# Nanobody design against V-type ATP synthase subunit F from Ignicoccus

Target sequence: MEEGKVYVITDDITCPLFRLIGASVVRTKDPEETMKALKELIKRPDVAMVMVSYDVAVGKEEEIRNLAAEISKPVITLIPGRVHKPPKLDPNKVLLRALGFG

Starting nanobody, numbered sequentially along the chain: QVQLVETGGGLVQAGGSLRLSCAASGNISSILAMGWFRQAPGKQRELVAAILSTGYTIYADSVKGRFTISRDNTKGSVYLQMNSLKPEDTAVYYCAARTFRDGRWLGGYWGRGTQVTVSS

Modelled complex:
């Protein structure tokens, strides 16, 4: 993964996960805004990673996964939200996987 | 820049124990995560264990209950205590680090590896 900025697309600016990494936050209210923001961020050469909260990605999860598989930069990953958490998905484990551990 | 140096590898009988150490130098304050990978001859490199700066850990299923990862954030060191070693644990073990500062991914770094050989 090349050097660059880390973004989080979320409706929850208080998530401890993004404070741990110091990520820039793009606040969105629904999945349509999320897809627009994501598509703009992937065009930027200075972005290394975009993390997207499940809370703002409802109904777009497969589209986001397909996009993540198609491009090598930025790294795109879905993270647990406050409301929409896949069963047993641990945000710390998701972070470690996004960092290449797992 | 971060440099990683592994120590503590060697030859041990099955059932024995080893403790691996990895010392980081350079920009150690930027290290968010550290971990251990291993690679046996003819196999792909695989994760063994990883630890966040917060102390959160993960382990490969094959080593759970036998290996323990720990970290000293002030020294930038990570350790792997390996107990109940099996011949299948024979591999070169690599230390890895992942670095961030101010919302910026600064890169990933690898050590040169240390050989662990478990004899039957």
């Amino acid at each position: 993964m090349e050097e660059g900025k880390v973004y989080v697309i979320t409706d929850d600016i208080t998530c401890p996960l993004f404070r741990l990494i110091g990520a820039s936050v793009v606040r969105t209210k629904d999945p349509e805004e999320t897809m627009k923001a994501l598509k703009e961020l992937i065009k930027r050469p200075d972005v290394a990673m975009v993390m997207v909260s499940y809370d703002v990605a409802v109904g777009k999860e497969e589209e986001i996964r397909n996009l993540a598989a198609e491009i090598s930069k930025p790294v795109i990953t879905l993270i647990p939200g406050r409301v929409h958490k896949p069963p047993k998905l641990d945000p710390n484990k998701v972070l470690l996987r996004a960092l290449g551990f797992g | 820049q971060v440099q990683l140096v592994e120590t503590g590898g060697g030859l041990v009988q099955a059932g024995g124990s080893l403790r691996l150490s990895c010392a980081a130098s350079g920009n150690i304050s930027s290290i968010l995560a550290m971990g251990w990978f291993r690679q046996a001859p003819g196999k792909q490199r695989e994760l063994v264990a990883a630890i966040l700066s917060t102390g959160y850990t993960i382990y490969a299923d094959s080593v759970k209950g036998r290996f323990t990862i720990s970290r000293d954030n002030t020294k930038g060191s990570v350790y792997l205590q390996m107990n109940s070693l099996k011949p299948e644990d024979t591999a070169v073990y690599y230390c890895a680090a992942r670095t961030f500062r101010d919302g910026r991914w600064l890169g990933g770094y690898w050590g040169r590896g240390t050989q662990v050989t478990v004899s039957s």

Every structure here, and every gain, loss or lack of change, was estimated by computation rather than measured.

## Trial 1: arginine in place of Leu52

Arginine at binder position 52 was a predicted loss against the starting sequence, which remained the working design. In CDR2, leucine had rested against the target's helical Asn92, Leu95 and Leu96. The variant could not be placed reliably, but a charge probably suited this largely greasy patch poorly.

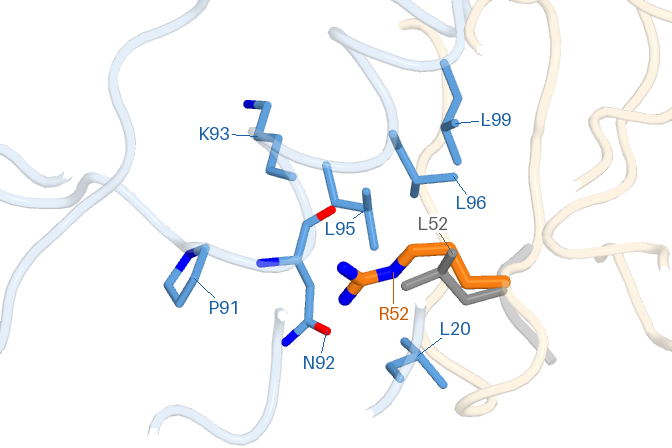
Arginine in place of Leu52, overlaid on the earlier pose near target Asn92, Leu95 and Leu96, with the old side chain gray, the new orange and target residues blue. These views use one predicted model apiece and draw its polar contacts as dashes; the text counts only contacts that most of the models share.

## Trial 2: alanine in place of Gly103, leucine in place of Arg104

These CDR3 swaps made a poorer predicted binder and were dropped. Gly103 had made backbone hydrogen bonds with the target's Val6, Ile21 and Gly22, while Arg104 formed a salt bridge with target Glu3 and touched Gly4. With the new pose uncertain, either crowding at the glycine or the missing charge could have been responsible.

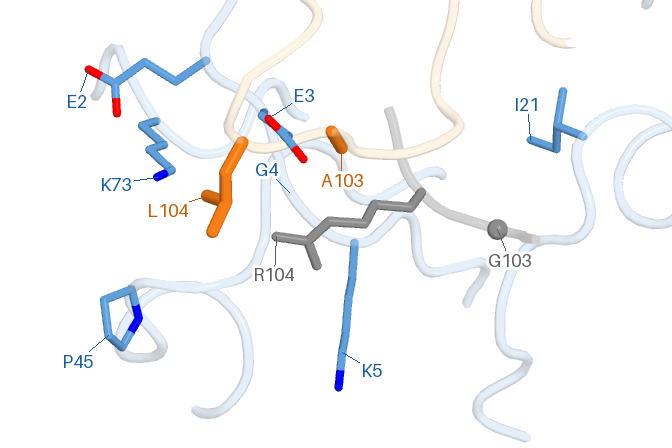
Alanine and leucine in place of Gly103 and Arg104, overlaid on the earlier pose near target Glu3, Gly4 and Ile21.

## Trial 3: glycine in place of Leu106

With glycine at CDR3 position 106, the modelled interaction got weaker. Leucine had only grazed the target's Glu3, so contacts hardly explained the result, and no dependable pose emerged. Glycine may have loosened the loop.

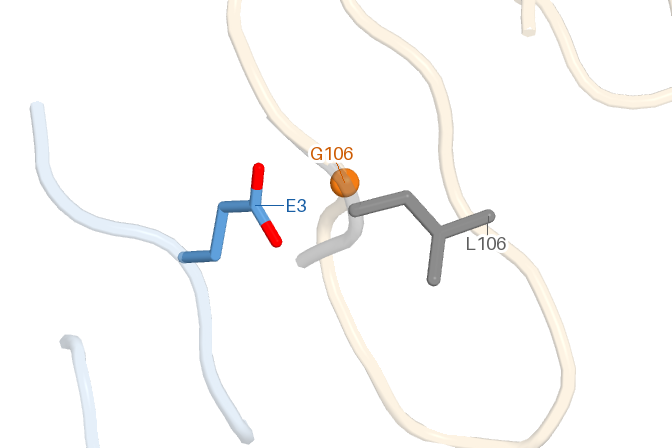
Glycine in place of Leu106, with target Glu3.

## Trial 4: histidine in place of Arg104

Histidine at binder position 104 ranked worse, and its placement was unresolved. Shorter and mostly uncharged, it was unlikely to reproduce arginine's salt bridge with the target's Glu3. Because this swap came alone, it supported keeping arginine.

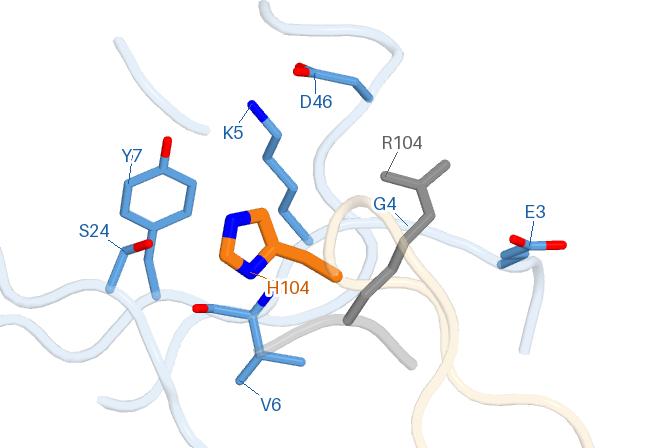
Histidine in place of Arg104, overlaid on the earlier pose near target Glu3, Gly4 and Lys5.

## Trial 5: methionine in place of Leu32, proline in place of Asp102

This pair was predicted to bind more weakly. Leu32, in CDR1, had lain against the target's Leu20 and Leu99, whereas Asp102, in CDR3, merely brushed target Gly22. Methionine kept the hydrophobic character, and proline could have strained the backbone just before Gly103, but no reliable model emerged to distinguish their effects.

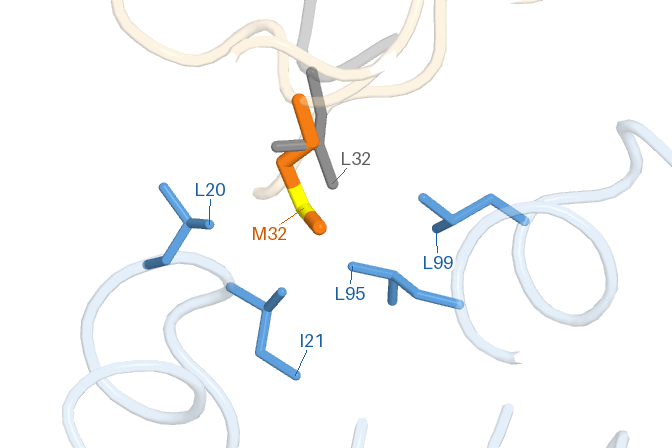
Methionine in place of Leu32, with target Leu20, Ile21, Leu95 and Leu99.

## Trial 6: isoleucine in place of Gly103

Isoleucine alone at binder position 103 brought a predicted loss and left the pose uncertain. Glycine allows a close backbone approach and unusual backbone angles. A branched side chain plausibly disrupted the geometry needed for hydrogen bonding to the target's Val6, Ile21 and Gly22.

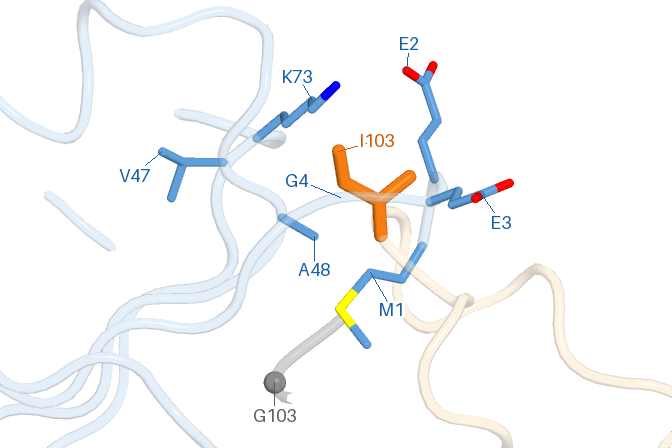
Isoleucine in place of Gly103, overlaid on the earlier pose near target Glu3, Gly4 and Ala48.

## Trial 7: leucine in place of both Asp102 and Gly103

The double leucine variant ranked worse and found no convincing position on the target. Binder Asp102 had offered little direct contact, so disturbing the backbone bonds of Gly103 seemed the likelier cause, although the aspartate's contribution was not isolated.

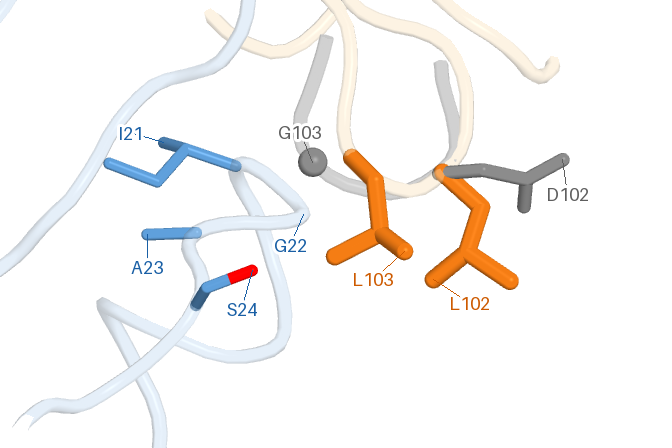
Leucine in place of Asp102 and Gly103, with target Ile21, Gly22, Ala23 and Ser24.

## Trial 8: tyrosine in place of both Leu52 and Ala96

The two tyrosines gave a poorer predicted binder. Binder Leu52 had met the target's Asn92, Leu95 and Leu96, and binder Ala96, at the base of CDR3, had touched target Phe101. Either ring might have overfilled its space, though the model was too uncertain to say.

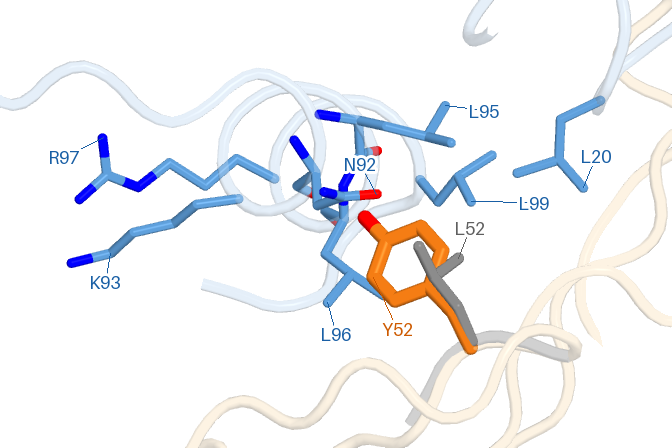
Tyrosine in place of Leu52, overlaid on the earlier pose near target Asn92, Leu95 and Leu96.

## Trial 9: glutamine in place of Arg104, asparagine in place of Leu106

The modelled interaction weakened with these CDR3 amides, and no trustworthy pose emerged. Glutamine lacked the charge for arginine's salt bridge to target Glu3, while asparagine replaced a leucine that only skimmed that residue. Both positions had also fared worse when changed singly, so either could have contributed.

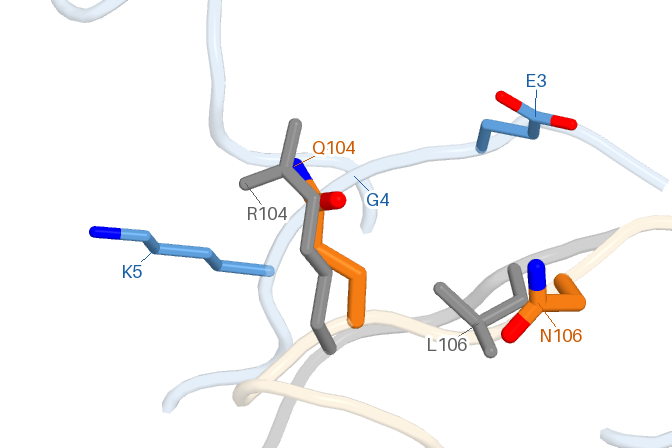
Glutamine and asparagine in place of Arg104 and Leu106, with target Glu3, Gly4 and Lys5.

## Trial 10: lysine in place of Arg98

Lysine at CDR3 position 98 was predicted to bind more weakly, so the starting sequence remained the working design. Arginine had hydrogen bonded to the target's Leu99 backbone and leaned against Leu99 and Phe101. The new pose was unclear, but since lysine preserved the charge, arginine's reach and flat hydrogen-bonding tip probably mattered.

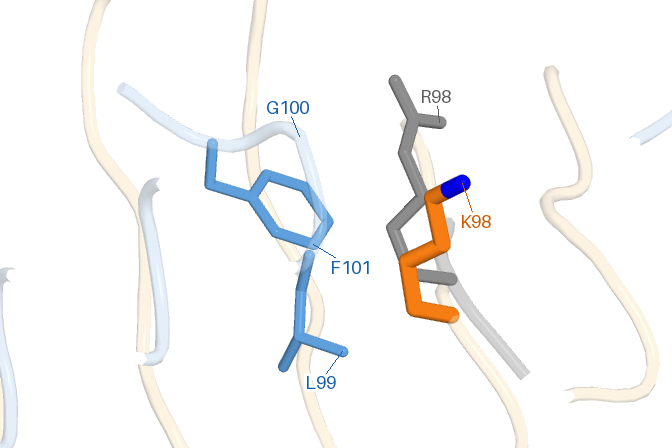
Lysine in place of Arg98, with target Leu99, Gly100 and Phe101.

## Trial 11: phenylalanine in place of Trp105

Phenylalanine at CDR3 position 105 produced a large predicted gain and entered the working design. Tryptophan had touched the target's Met1, Glu3, Ala48 and Leu99 and hydrogen bonded to the Met1 backbone. Phenylalanine gave up that bond and lay against Met1, Glu2 and Leu99, keeping the backbone pairing with target Gly4. The contacts alone did not explain the gain, but the smaller ring may have fitted more comfortably beside the target's N-terminus.

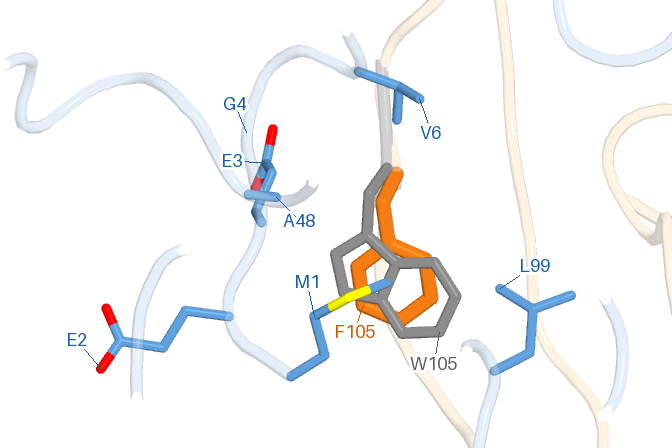
Phenylalanine in place of Trp105, with target Met1, Glu2, Gly4 and Leu99.

## Trial 12: isoleucine in place of Ala50, valine in place of Phe105

This combination ranked far worse than the new working design and could not be positioned with confidence. Isoleucine added bulk where Ala50, in CDR2, had met the target's Phe101. Valine removed the ring that had reached target Met1, Glu2 and Leu99. Crowding at one site, underfilling at the other, or both were plausible.

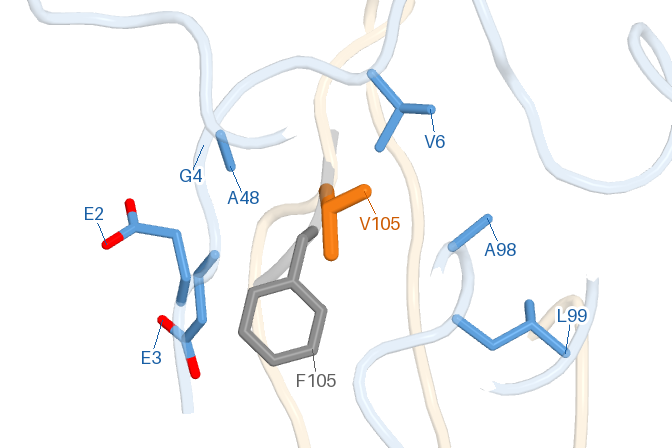
Valine in place of Phe105, with target Glu2, Gly4, Val6 and Leu99.

## Trial 13: tyrosine in place of Phe100

Tyrosine at CDR3 position 100 caused a large predicted loss. Phenylalanine had touched the target's Val6 and Leu99; tyrosine touched Val6 and Ile21 and hydrogen bonded to the Ile21 backbone. Meanwhile, binder Gly103 lost its own backbone bond to Ile21, and binder Tyr56 and Ile58 lost contact with target Lys93 and Phe101, respectively. Binder Leu32 and Phe105 gained hydrophobic contacts, but accommodating the hydroxyl apparently cost more than it returned.

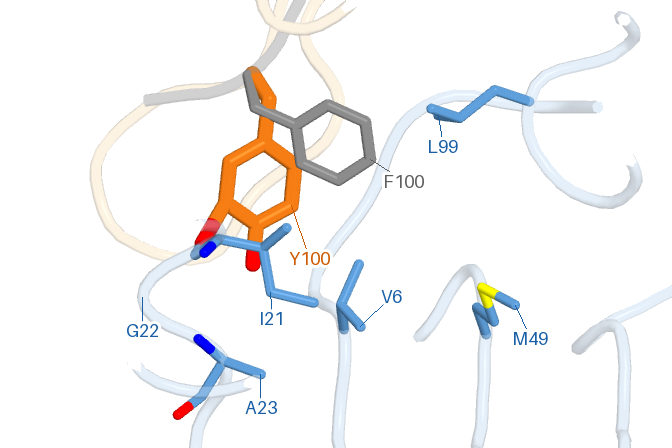
Tyrosine in place of Phe100, with target Val6, Ile21 and Leu99.

## Trial 14: methionine in place of Tyr56, asparagine in place of Arg104

Together these swaps made a much poorer predicted binder, with no dependable pose. In CDR2, Tyr56 had spread across the target's Asp90, Asn92, Lys93 and Leu96, a surface that methionine might cover less well. Asparagine also removed the binder's salt bridge to target Glu3, so the causes could not be separated.

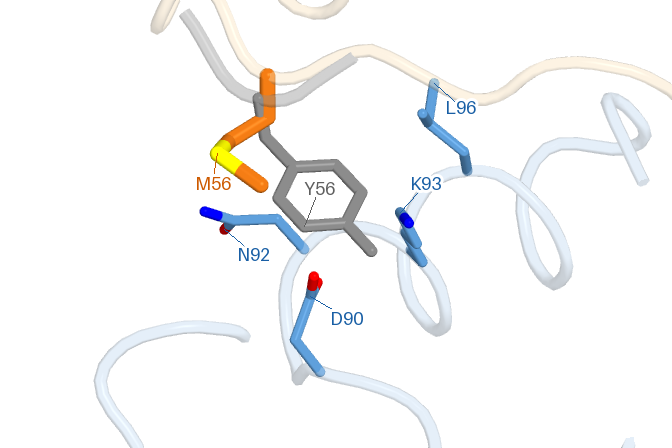
Methionine in place of Tyr56, with target Asp90, Asn92, Lys93 and Leu96.

## Trial 15: leucine in place of Tyr56

Leucine at binder position 56 ranked worse. Of tyrosine's partners on the target, it retained only Asn92, losing Asp90, Lys93 and Leu96. Binder Thr54 also slipped off target Leu20, although binder Leu32 gained target Leu99. The shrinking coverage suggested that this site needed a broad ring.

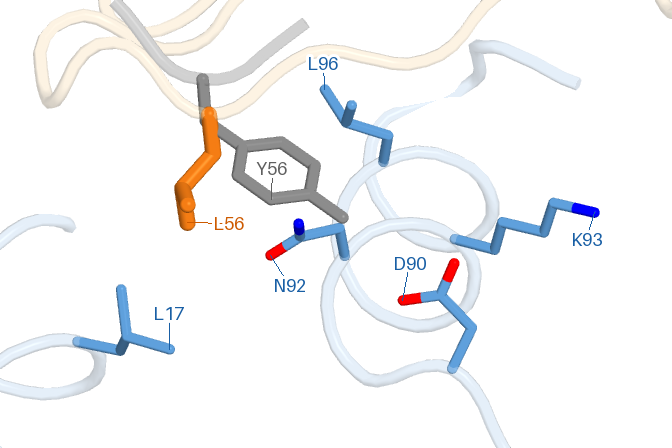
Leucine in place of Tyr56, with target Asp90, Asn92, Lys93 and Leu96.

## Trial 16: tryptophan in place of Tyr56, methionine in place of Phe100

This pair was predicted to bind more tightly, and both swaps joined Phe105 in the working design. Tryptophan covered the same target residues as tyrosine, with a larger ring. Methionine kept target Val6 and exchanged Leu99 for Ile21, while binder Leu32 picked up Leu99. Broader coverage or a more adaptable hydrophobic side chain could have helped, but neither swap was tested alone.

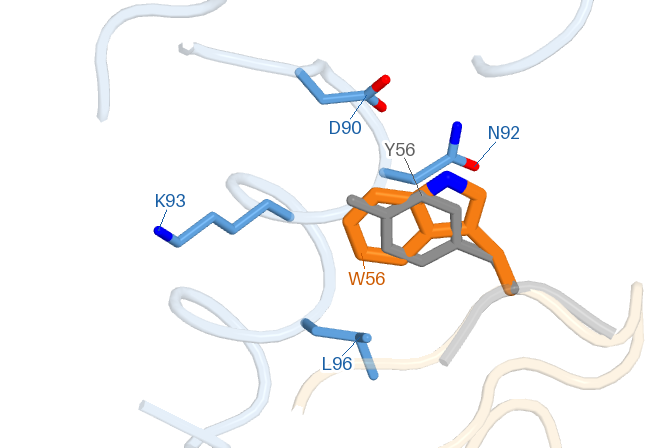
Tryptophan in place of Tyr56, with target Asp90, Asn92, Lys93 and Leu96.

## Trial 17: valine in place of Gly103, phenylalanine in place of Arg104

The modelled interaction became much weaker with these CDR3 swaps, and the pose was unresolved. In the working design, Arg104 now touched the target's Glu3 and Gly4 without a salt bridge and lay near the like-charged Lys5. Removing that possible repulsion did not rescue the pair. Valine plausibly disturbed the glycine's backbone bonds, though phenylalanine may have shared the cost.

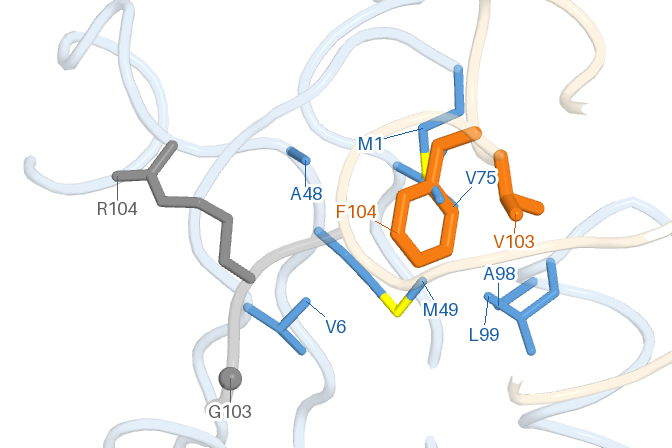
Valine and phenylalanine in place of Gly103 and Arg104, overlaid on the earlier pose near target Met1, Val6, Ala48 and Leu99.

## Trial 18: methionine in place of Leu52, tyrosine in place of Trp56

These CDR2 swaps ranked far worse. Methionine kept the target's Leu95 and Leu96 but lost Asn92, and binder Leu32 lost target Leu20. Tyrosine touched the same residues as tryptophan. The contacts hinted at a poorer fit for methionine, but the return to a smaller ring could also have mattered.

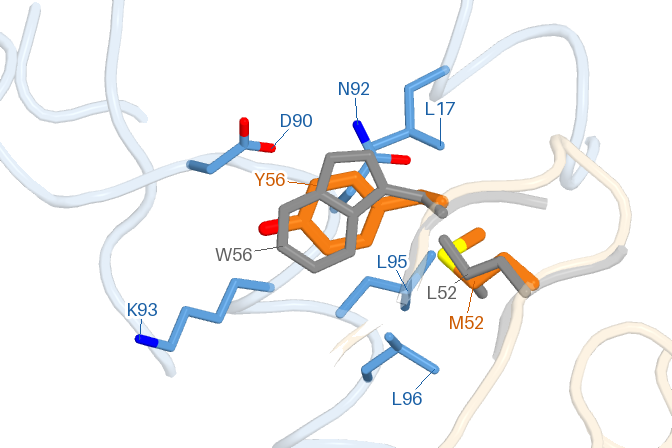
Methionine and tyrosine in place of Leu52 and Trp56, with target Asn92, Lys93, Leu95 and Leu96.

## Trial 19: proline in place of Ala50

Proline at CDR2 position 50 was a large predicted loss and was dropped. It kept alanine's contact with the target's Phe101 and added Leu96, but its neighbors shifted. Binder Leu47 traded target Phe101 for Leu96, binder Leu52 traded target Asn92 for Leu20, and binder Leu32 lost Leu20. Although binder Ala33 gained target Leu99, the rigid proline appeared to have distorted the surface cradling Phe101.

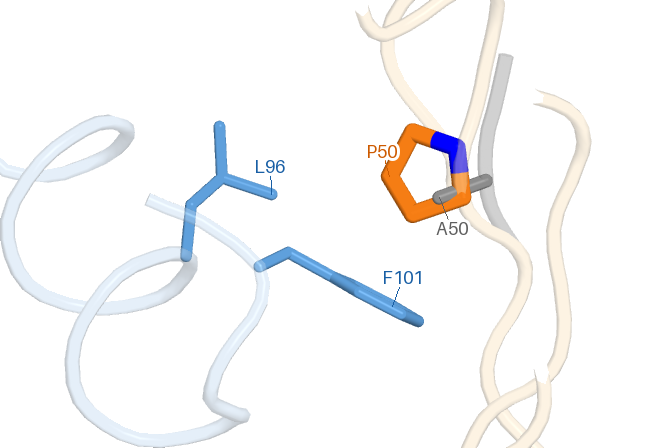
Proline in place of Ala50, with the old binder overlaid on the new pose near target Leu96 and Phe101.

## The final design

The best design came from trial 16 and carried tryptophan in place of Tyr56, methionine in place of Phe100 and phenylalanine in place of Trp105. It was a far better predicted binder than the start, with a moderately confident modelled interface.

Final sequence: QVQLVETGGGLVQAGGSLRLSCAASGNISSILAMGWFRQAPGKQRELVAAILSTGWTIYADSVKGRFTISRDNTKGSVYLQMNSLKPEDTAVYYCAARTMRDGRFLGGYWGRGTQVTVSS

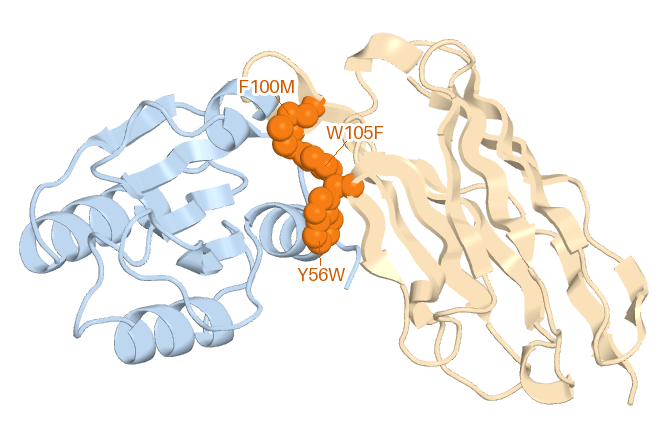
The whole final complex, with the target pale blue, the binder pale orange and the changed side chains as orange spheres.

## What this target wanted

The predictions favored a hydrophobic cradle for the target's Phe101, built from binder Ala33, Ala50, Ile58, Ala96 and the framework residues Phe37 and Leu47. Binder Arg98 bordered it and bonded to the target's Leu99 backbone. Against the target's helices, they favored leucines at binder positions 32 and 52 and a broad aromatic at 56.

In CDR3, they favored glycine at 103 for backbone bonding, phenylalanine over tryptophan at 105, and a nonpolar side chain at 100, where methionine worked alongside Trp56. Arg104 and Leu106 were best retained, though the final contacts did not show why.

The predictions argued against proline at binder position 50, arginine at 52, leucine at 56, lysine at 98 and tyrosine at 100. Every variant with a side chain at 103 ranked worse, as did those with added bulk at 50 or 96, although most of these carried a second swap.